# Fitting a minibinder to a bacterial NYN domain

A methionine sits on a helix of this bacterial NYN domain-containing protein, with leucine and alanine close by and charged residues farther out. What should a small helical binder place against such a surface?

Target: MAREFKNHAYIDANNLYKGINSLGWRLDFKRFRRFLQDRHAVKKAYIFIGFIAANAGLYRDLQNWGYTVIFKPTVPGYKGKVKGNCDGELILQVMADFASDSSDPCEKAVIVTGDGDFACLINYLEPRSRLEILLSPVEAQCSILLKKATPKVTYLEQMKGKLELILPKLSEQK

Starting binder: MSPLELLASLLTALAFGSDIEIYRSIRRAYREAAKNPKFRKTERFKLLKRVFESFAKDNPEVVKAA

Structure prediction before any mutation:
Amino acid sequence: MAREFKNHAYIDANNLYKGINSLGWRLDFKRFRRFLQDRHAVKKAYIFIGFIAANAGLYRDLQNWGYTVIFKPTVPGYKGKVKGNCDGELILQVMADFASDSSDPCEKAVIVTGDGDFACLINYLEPRSRLEILLSPVEAQCSILLKKATPKVTYLEQMKGKLELILPKLSEQK
Amino acid sequence: MSPLELLASLLTALAFGSDIEIYRSIRRAYREAAKNPKFRKTERFKLLKRVFESFAKDNPEVVKAA
């Protein structure tokens, strides 16, 4: 029936947010979730994000839009910015989902990041035929380590028309 | 060794390691995390335990060699 959406997406939220923000537009996460399903057969979309209490509404919205939100440990950075940072949760989740006894198995992974710290994961997935695609926000910001690890890269900057959040005009709200 | 240092070791093994080196890195991370009761309660530890057990089950020749 529903043709096997067998893939999972694993999303580095901070890199995605910063990348798209640098382009001057806002990502519509609801449309992005649909894109992942329709283009890449994504059944489950994990988003790995540092927990900030003021953002509770965002986390609720992401869940409602079809993301599984996984909170990373956070360490306060200089200037009050949050630095979550070991990407261990993402990597461990990928490895767990490929286990033969997984209750929610993943056939191939969609990895969403431009951060070269994930090149190790791409180098693990690619020889095992487990990488569906690397989705990177901005080509100029995408690590050369990632570009060398796989030719299977799509840059989200090319997809503004499909993925941009369009907000209603305030004058139309009455 | 902190959970962050243990995960960094896993990243190195994933990038360059054989299946034996990957297994040893997972095993080390699991064993060190299991020593601390606070870490044993975390969702990260449950996930790490799943990964350790499932990797071993799926790669019995690697376990034997390590």

Both the structures and the verdicts on whether an edit raises, lowers or preserves binding come from computation, not measurement.

The binder ends at position 66, so every higher number belongs to the target, including that methionine, M95. Each mutant is built from, and compared with, the best design so far.

## R44->H + L47->Q

In binder helix 4, R44 forms a salt bridge with target E89, and L47 rests against L92 and Q93. What is this pair of edits likely to do to binding?

Prediction: Likely diminish it greatly. The binder shifts, with H44 against P73 and E89, while Q47 touches L92 and A96 and hydrogen-bonds to Q93. Burying a polar side chain beside L92 may be costly, but neither edit is isolated.

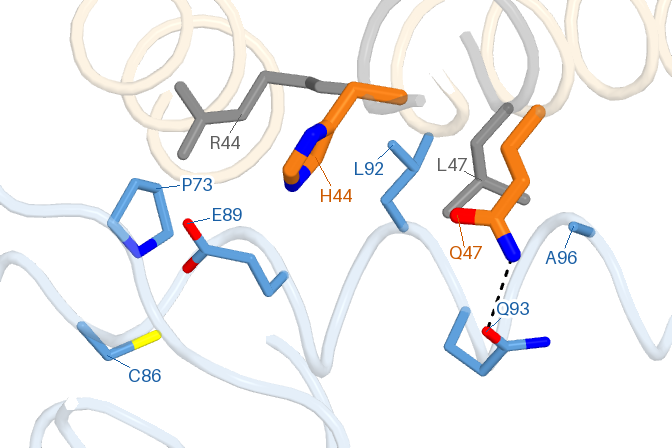
R44->H + L47->Q near target P73, E89, L92 and Q93, with old side chains gray, new ones orange and target residues blue. These views use one predicted model apiece and draw its polar contacts as dashes; only those that persist from model to model count as bonds in the text.

## L11->I + D58->H

L11, in helix 1, contacts target I91 and C120; D58, in helix 4, hydrogen-bonds to S100, including its backbone. What do these edits do to the interaction?

Prediction: They loosen it sharply. I11 keeps both partners, but H58 merely leans on S100, and binder L48 leaves L92. The lost hydrogen bonds may outweigh the packing gained elsewhere, though isoleucine's shape could also matter.

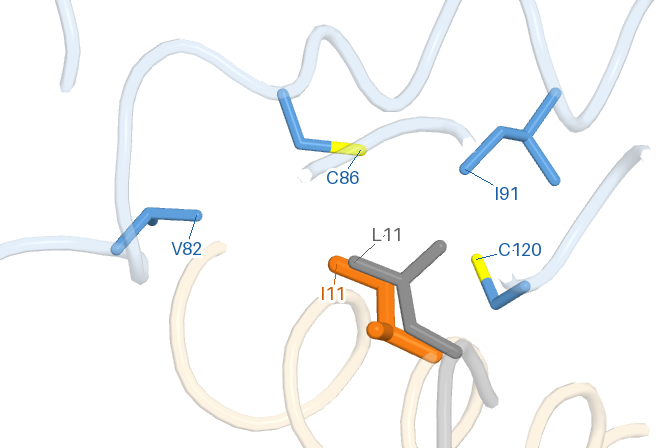
L11->I beside target I91 and C120.

## L10->W + V51->G

L10, in helix 1, grazes target L92 and M95, while V51, in helix 4, nestles among L92, M95 and A96. Do these edits reduce binding?

Prediction: Yes, drastically. No reliable bound arrangement emerges. Glycine could leave a cavity and tryptophan could crowd the same patch.

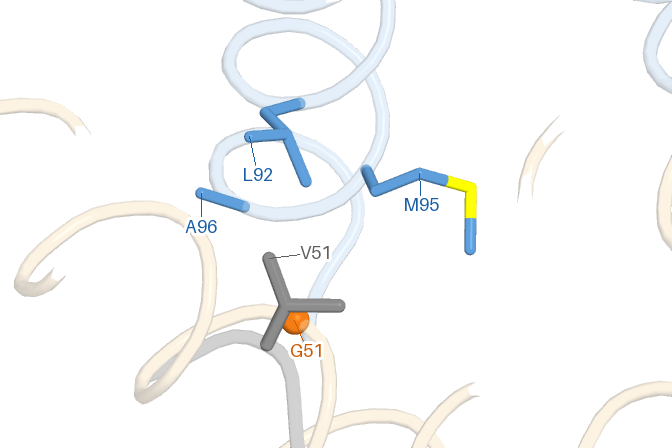
V51->G beside target L92, M95 and A96.

## L14->V

L14 reaches from helix 1 to target M95 and Y124. In terms of binding, is valine an improvement or a regression?

Prediction: A regression. V14 touches C120 instead, and a new hydrogen bond from binder S54 to D101 does not compensate. The shorter side chain probably fills this space less well.

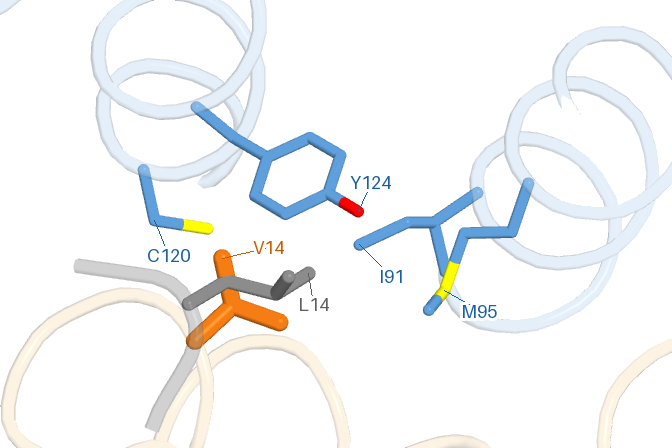
L14->V among target I91, M95, C120 and Y124.

## V51->Y

V51 meets target L92, M95 and A96. What is tyrosine here likely to do to binding?

Prediction: Likely diminish it severely. The model finds no convincing placement for the binder, suggesting that an aromatic ring cannot fit where the helices approach so closely.

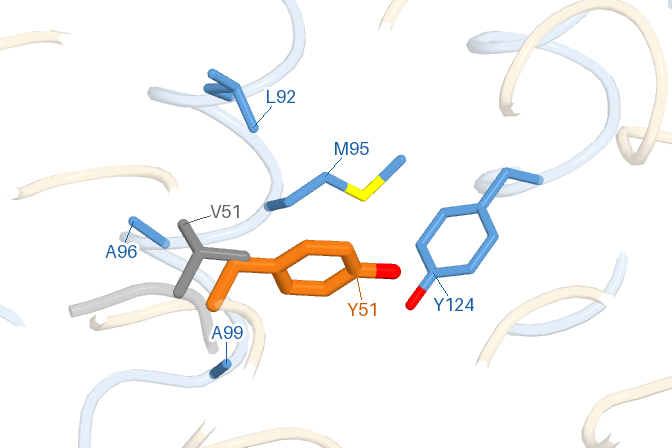
V51->Y near target L92, M95 and A96.

## L7->H + V51->Y

L7, in helix 1, lies against target G88, and V51 occupies the patch around M95. What does changing both do to the interaction?

Prediction: It loosens it greatly, again leaving the binder's position uncertain. Tyrosine alone has that effect, so we learn little about histidine.

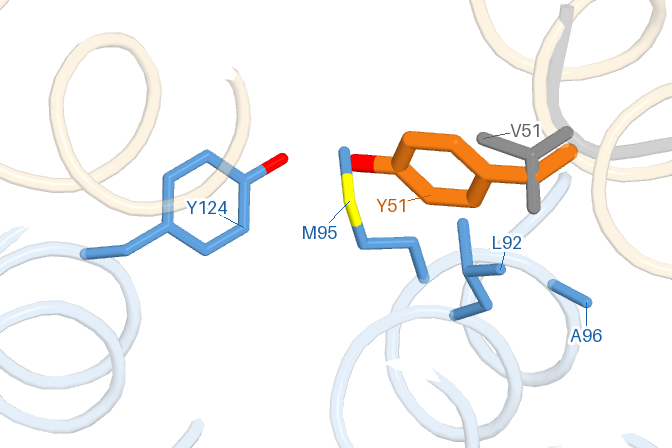
V51->Y near target L92, M95 and A96, with the mutant overlaid on the earlier design's pose.

## L4->E + A15->G

Both lie in helix 1, where L4 has no lasting target contact and A15 touches C120. Do these edits reduce binding?

Prediction: No, they increase it, and both are carried forward. E4 brushes V75 and K83, and G15 brushes C120 and N123. Glutamate may suit the nearby lysine, or glycine may ease the helix's approach, but such faint contacts settle neither idea.

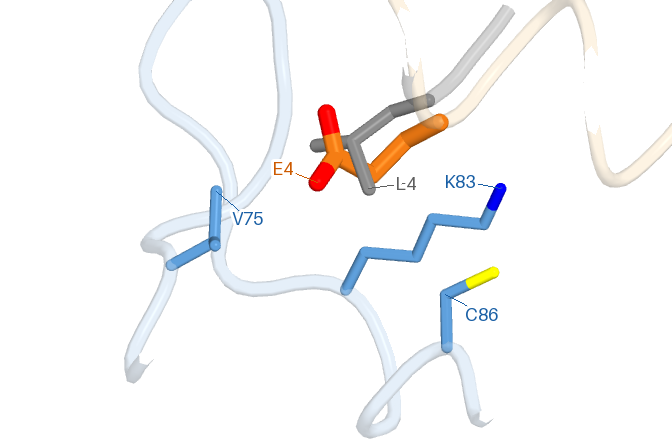
L4->E near target V75 and K83.

## I26->L

I26, in helix 2, contacts target M95. Is leucine an improvement or a regression for binding?

Prediction: An improvement, so L26 joins the best design so far. It still touches M95, and the contacts offer no explanation. Leucine generally favors helices more than isoleucine does, which might help.

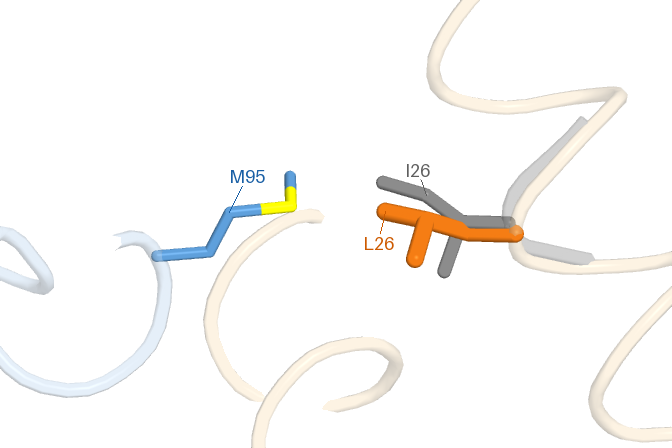
I26->L beside target M95.

## E4->V + E5->I

Near the start of helix 1, E4 now rests on target V75, while E5 has no regular partner. What are these edits likely to do to binding?

Prediction: Likely diminish it. V4 retains V75, I5 finds no steady contact, and binder L26 loses M95. Trading charges for hydrophobic groups seems to buy nothing at this edge.

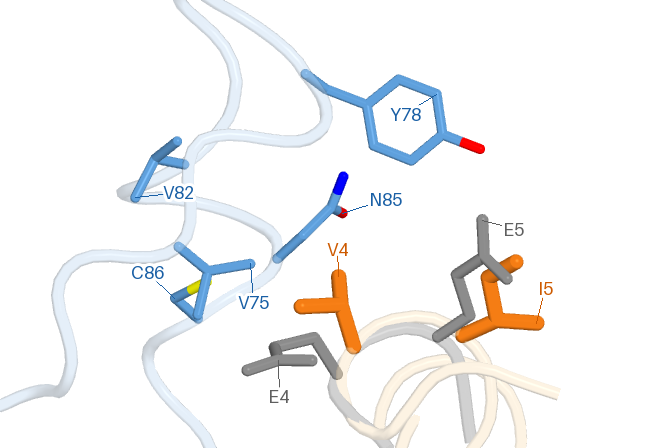
E4->V + E5->I near target V75, Y78 and V82.

## L14->V in the updated binder

L14 still spans target M95 and Y124, now with E4, G15 and L26 in the binder. What does valine do to the interaction here?

Prediction: It loosens it substantially. V14 touches I91 and Y124 but misses M95. Although binder F55 picks up M95, L26 loses it, and L11 loses L121. Both backgrounds suggest that valine lacks the necessary reach.

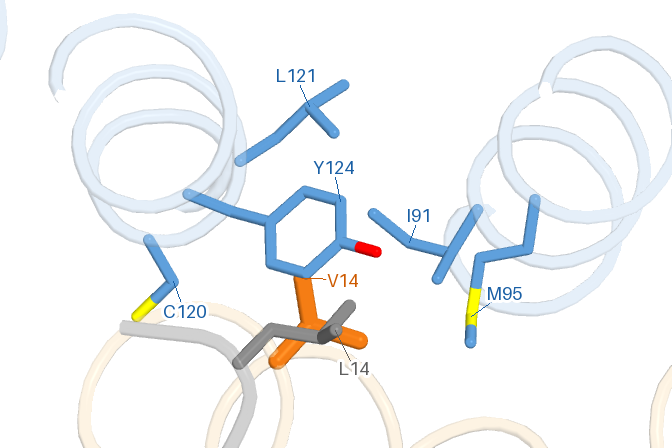
L14->V among target I91, M95, L121 and Y124.

## L26->M

L26 touches target M95 from helix 2. Does methionine reduce binding?

Prediction: Yes, by a wide margin. M26 contacts I91, L92 and M95, but the binder adopts a different pose. Its longer side chain may disturb the wider fit, so extra neighbors need not be a gain.

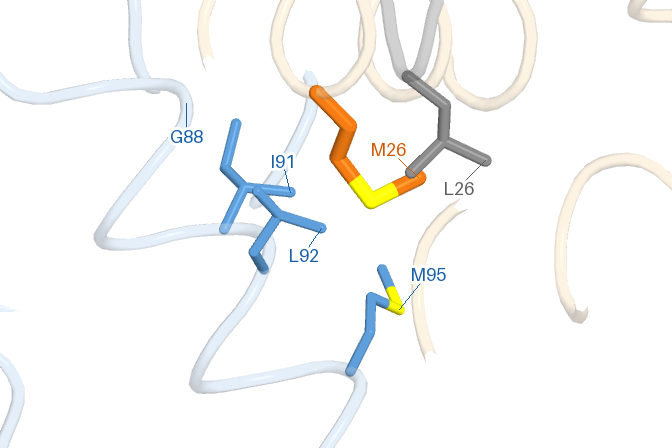
L26->M near target I91, L92 and M95, with the old binder overlaid on the new pose.

## S54->E + K57->A

In helix 4, S54 hydrogen-bonds to target D101, which K57 only skims. For binding, is this mutant an improvement or a regression?

Prediction: A large regression. E54 rests on A99, bringing its negative charge close to D101, and A57 has no steady contact. Repulsion replacing a hydrogen bond is a plausible cause, perhaps compounded by removing the lysine.

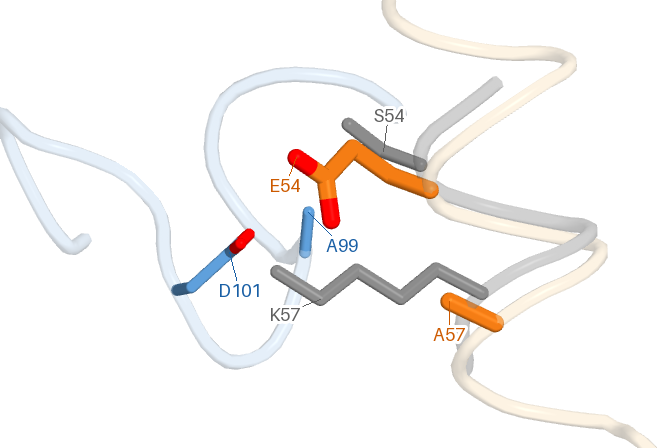
S54->E + K57->A near target A99 and D101.

## L7->H + L26->Y

L7 now lies against target L92, and L26 against M95. What are these edits likely to do to binding?

Prediction: Likely diminish it greatly. H7 touches G88 instead, Y26 stays on M95, and binder L11 loses L121. Either ring, bulkier and more polar than leucine, might upset the hydrophobic packing.

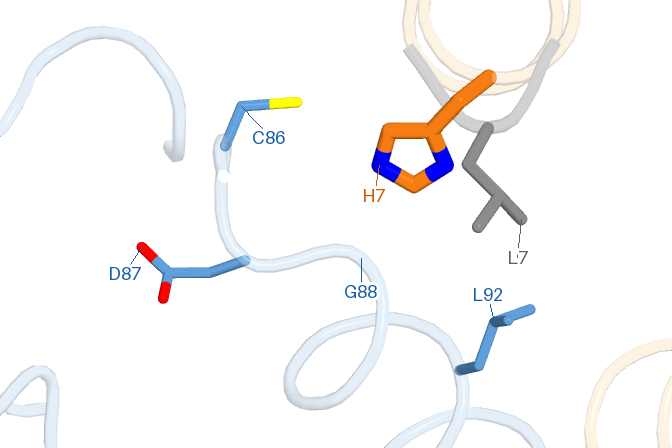
L7->H near target G88 and L92.

## L14->Y

L14 bridges target M95 and Y124. What does tyrosine do to the interaction?

Prediction: It loosens it sharply. Y14 keeps both partners and adds I91 and L121, while binder L11 loses L121. The ring may crowd its neighbor; taken with valine, this suggests a space suited to leucine's size.

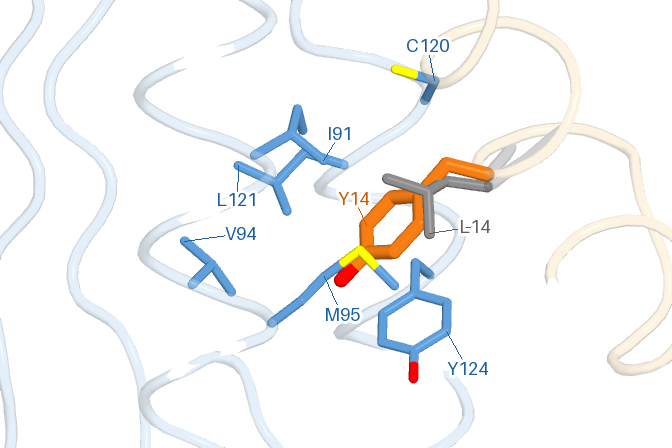
L14->Y among target I91, M95, L121 and Y124.

## P3->V + R44->Q

P3, in helix 1, makes no consistent target contact, while R44 forms its salt bridge with E89. Do these edits reduce binding?

Prediction: No, they increase it, and both are kept. V3 still has no steady partner, and binder L26 loses M95. Q44 hydrogen-bonds to the backbone of F71 and lies against P73 and E89. That bond, absent with histidine, may repay the lost salt bridge, although V3 could also contribute.

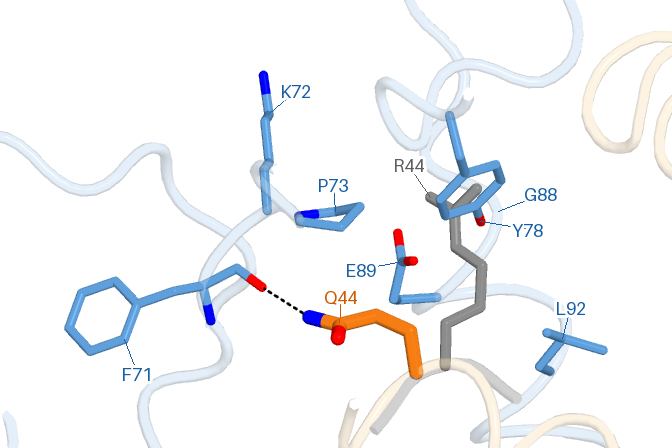
R44->Q near target F71, P73 and E89.

## G15->W + S54->Y

G15 lightly touches target C120 and N123, and S54 hydrogen-bonds to D101. Is this mutant an improvement or a regression for binding?

Prediction: A large regression. W15 presses on A119, C120 and N123, while Y54 meets A99 and gives up the hydrogen bond. Binder K57 gains a salt bridge with D101, but L11 loses L121 and F16 loses C120. Either large ring may wedge the surfaces apart.

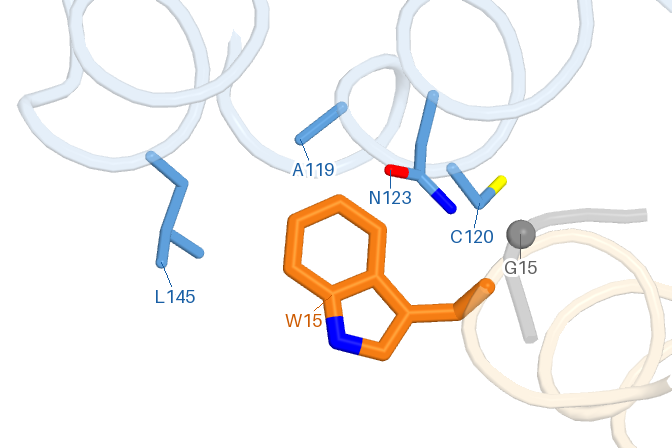
G15->W near target A119, C120 and N123.

## What this target wants from a binder

The best design overall carries P3->V + L4->E + A15->G + I26->L + R44->Q. It is predicted to bind far better than the starting binder, with a confidently modelled interface.

Final binder: MSVEELLASLLTALGFGSDIEIYRSLRRAYREAAKNPKFRKTEQFKLLKRVFESFAKDNPEVVKAA

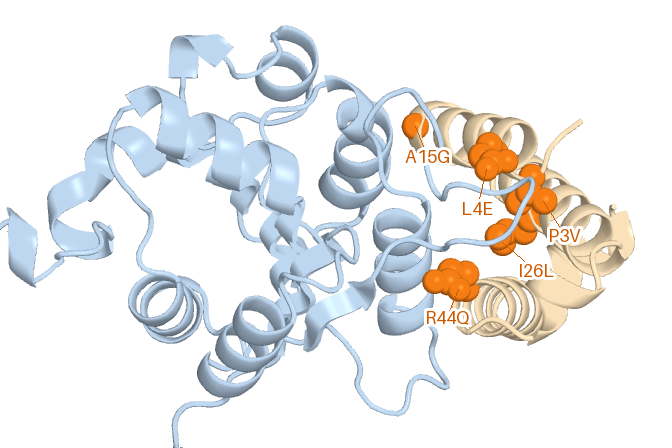
The final complex, with the target pale blue, the binder pale orange and side chains that differ from the start as orange spheres.

The predictions favor a closely fitted hydrophobic center. Binder L7, L10, L47, L48, V51 and F55 cover the patch around target L92 and M95. L11 meets I91, C120 and L121, while L14 spans M95 and Y124, flanked by F16 on C120 and I22 on Y124. Single edits support leucine at 14, compact valine over tyrosine at 51, and leucine at 26, even though L26 ends without a steady target contact.

Around the rim, the favored design is polar: Q44 bonds to the F71 backbone, S54 to D101 and D58 to S100, while D19 pairs with R128. It also keeps glutamate at 4, now against Y78, and tiny glycine at 15. These preferences are less certain, since they come from paired edits or, for D19, go untested.

The predictions discourage forcing larger rings into the center, shortening its side chains, or placing negative charge beside D101. They favor side chains that fit without displacing their neighbors, even over ones that touch more of the target.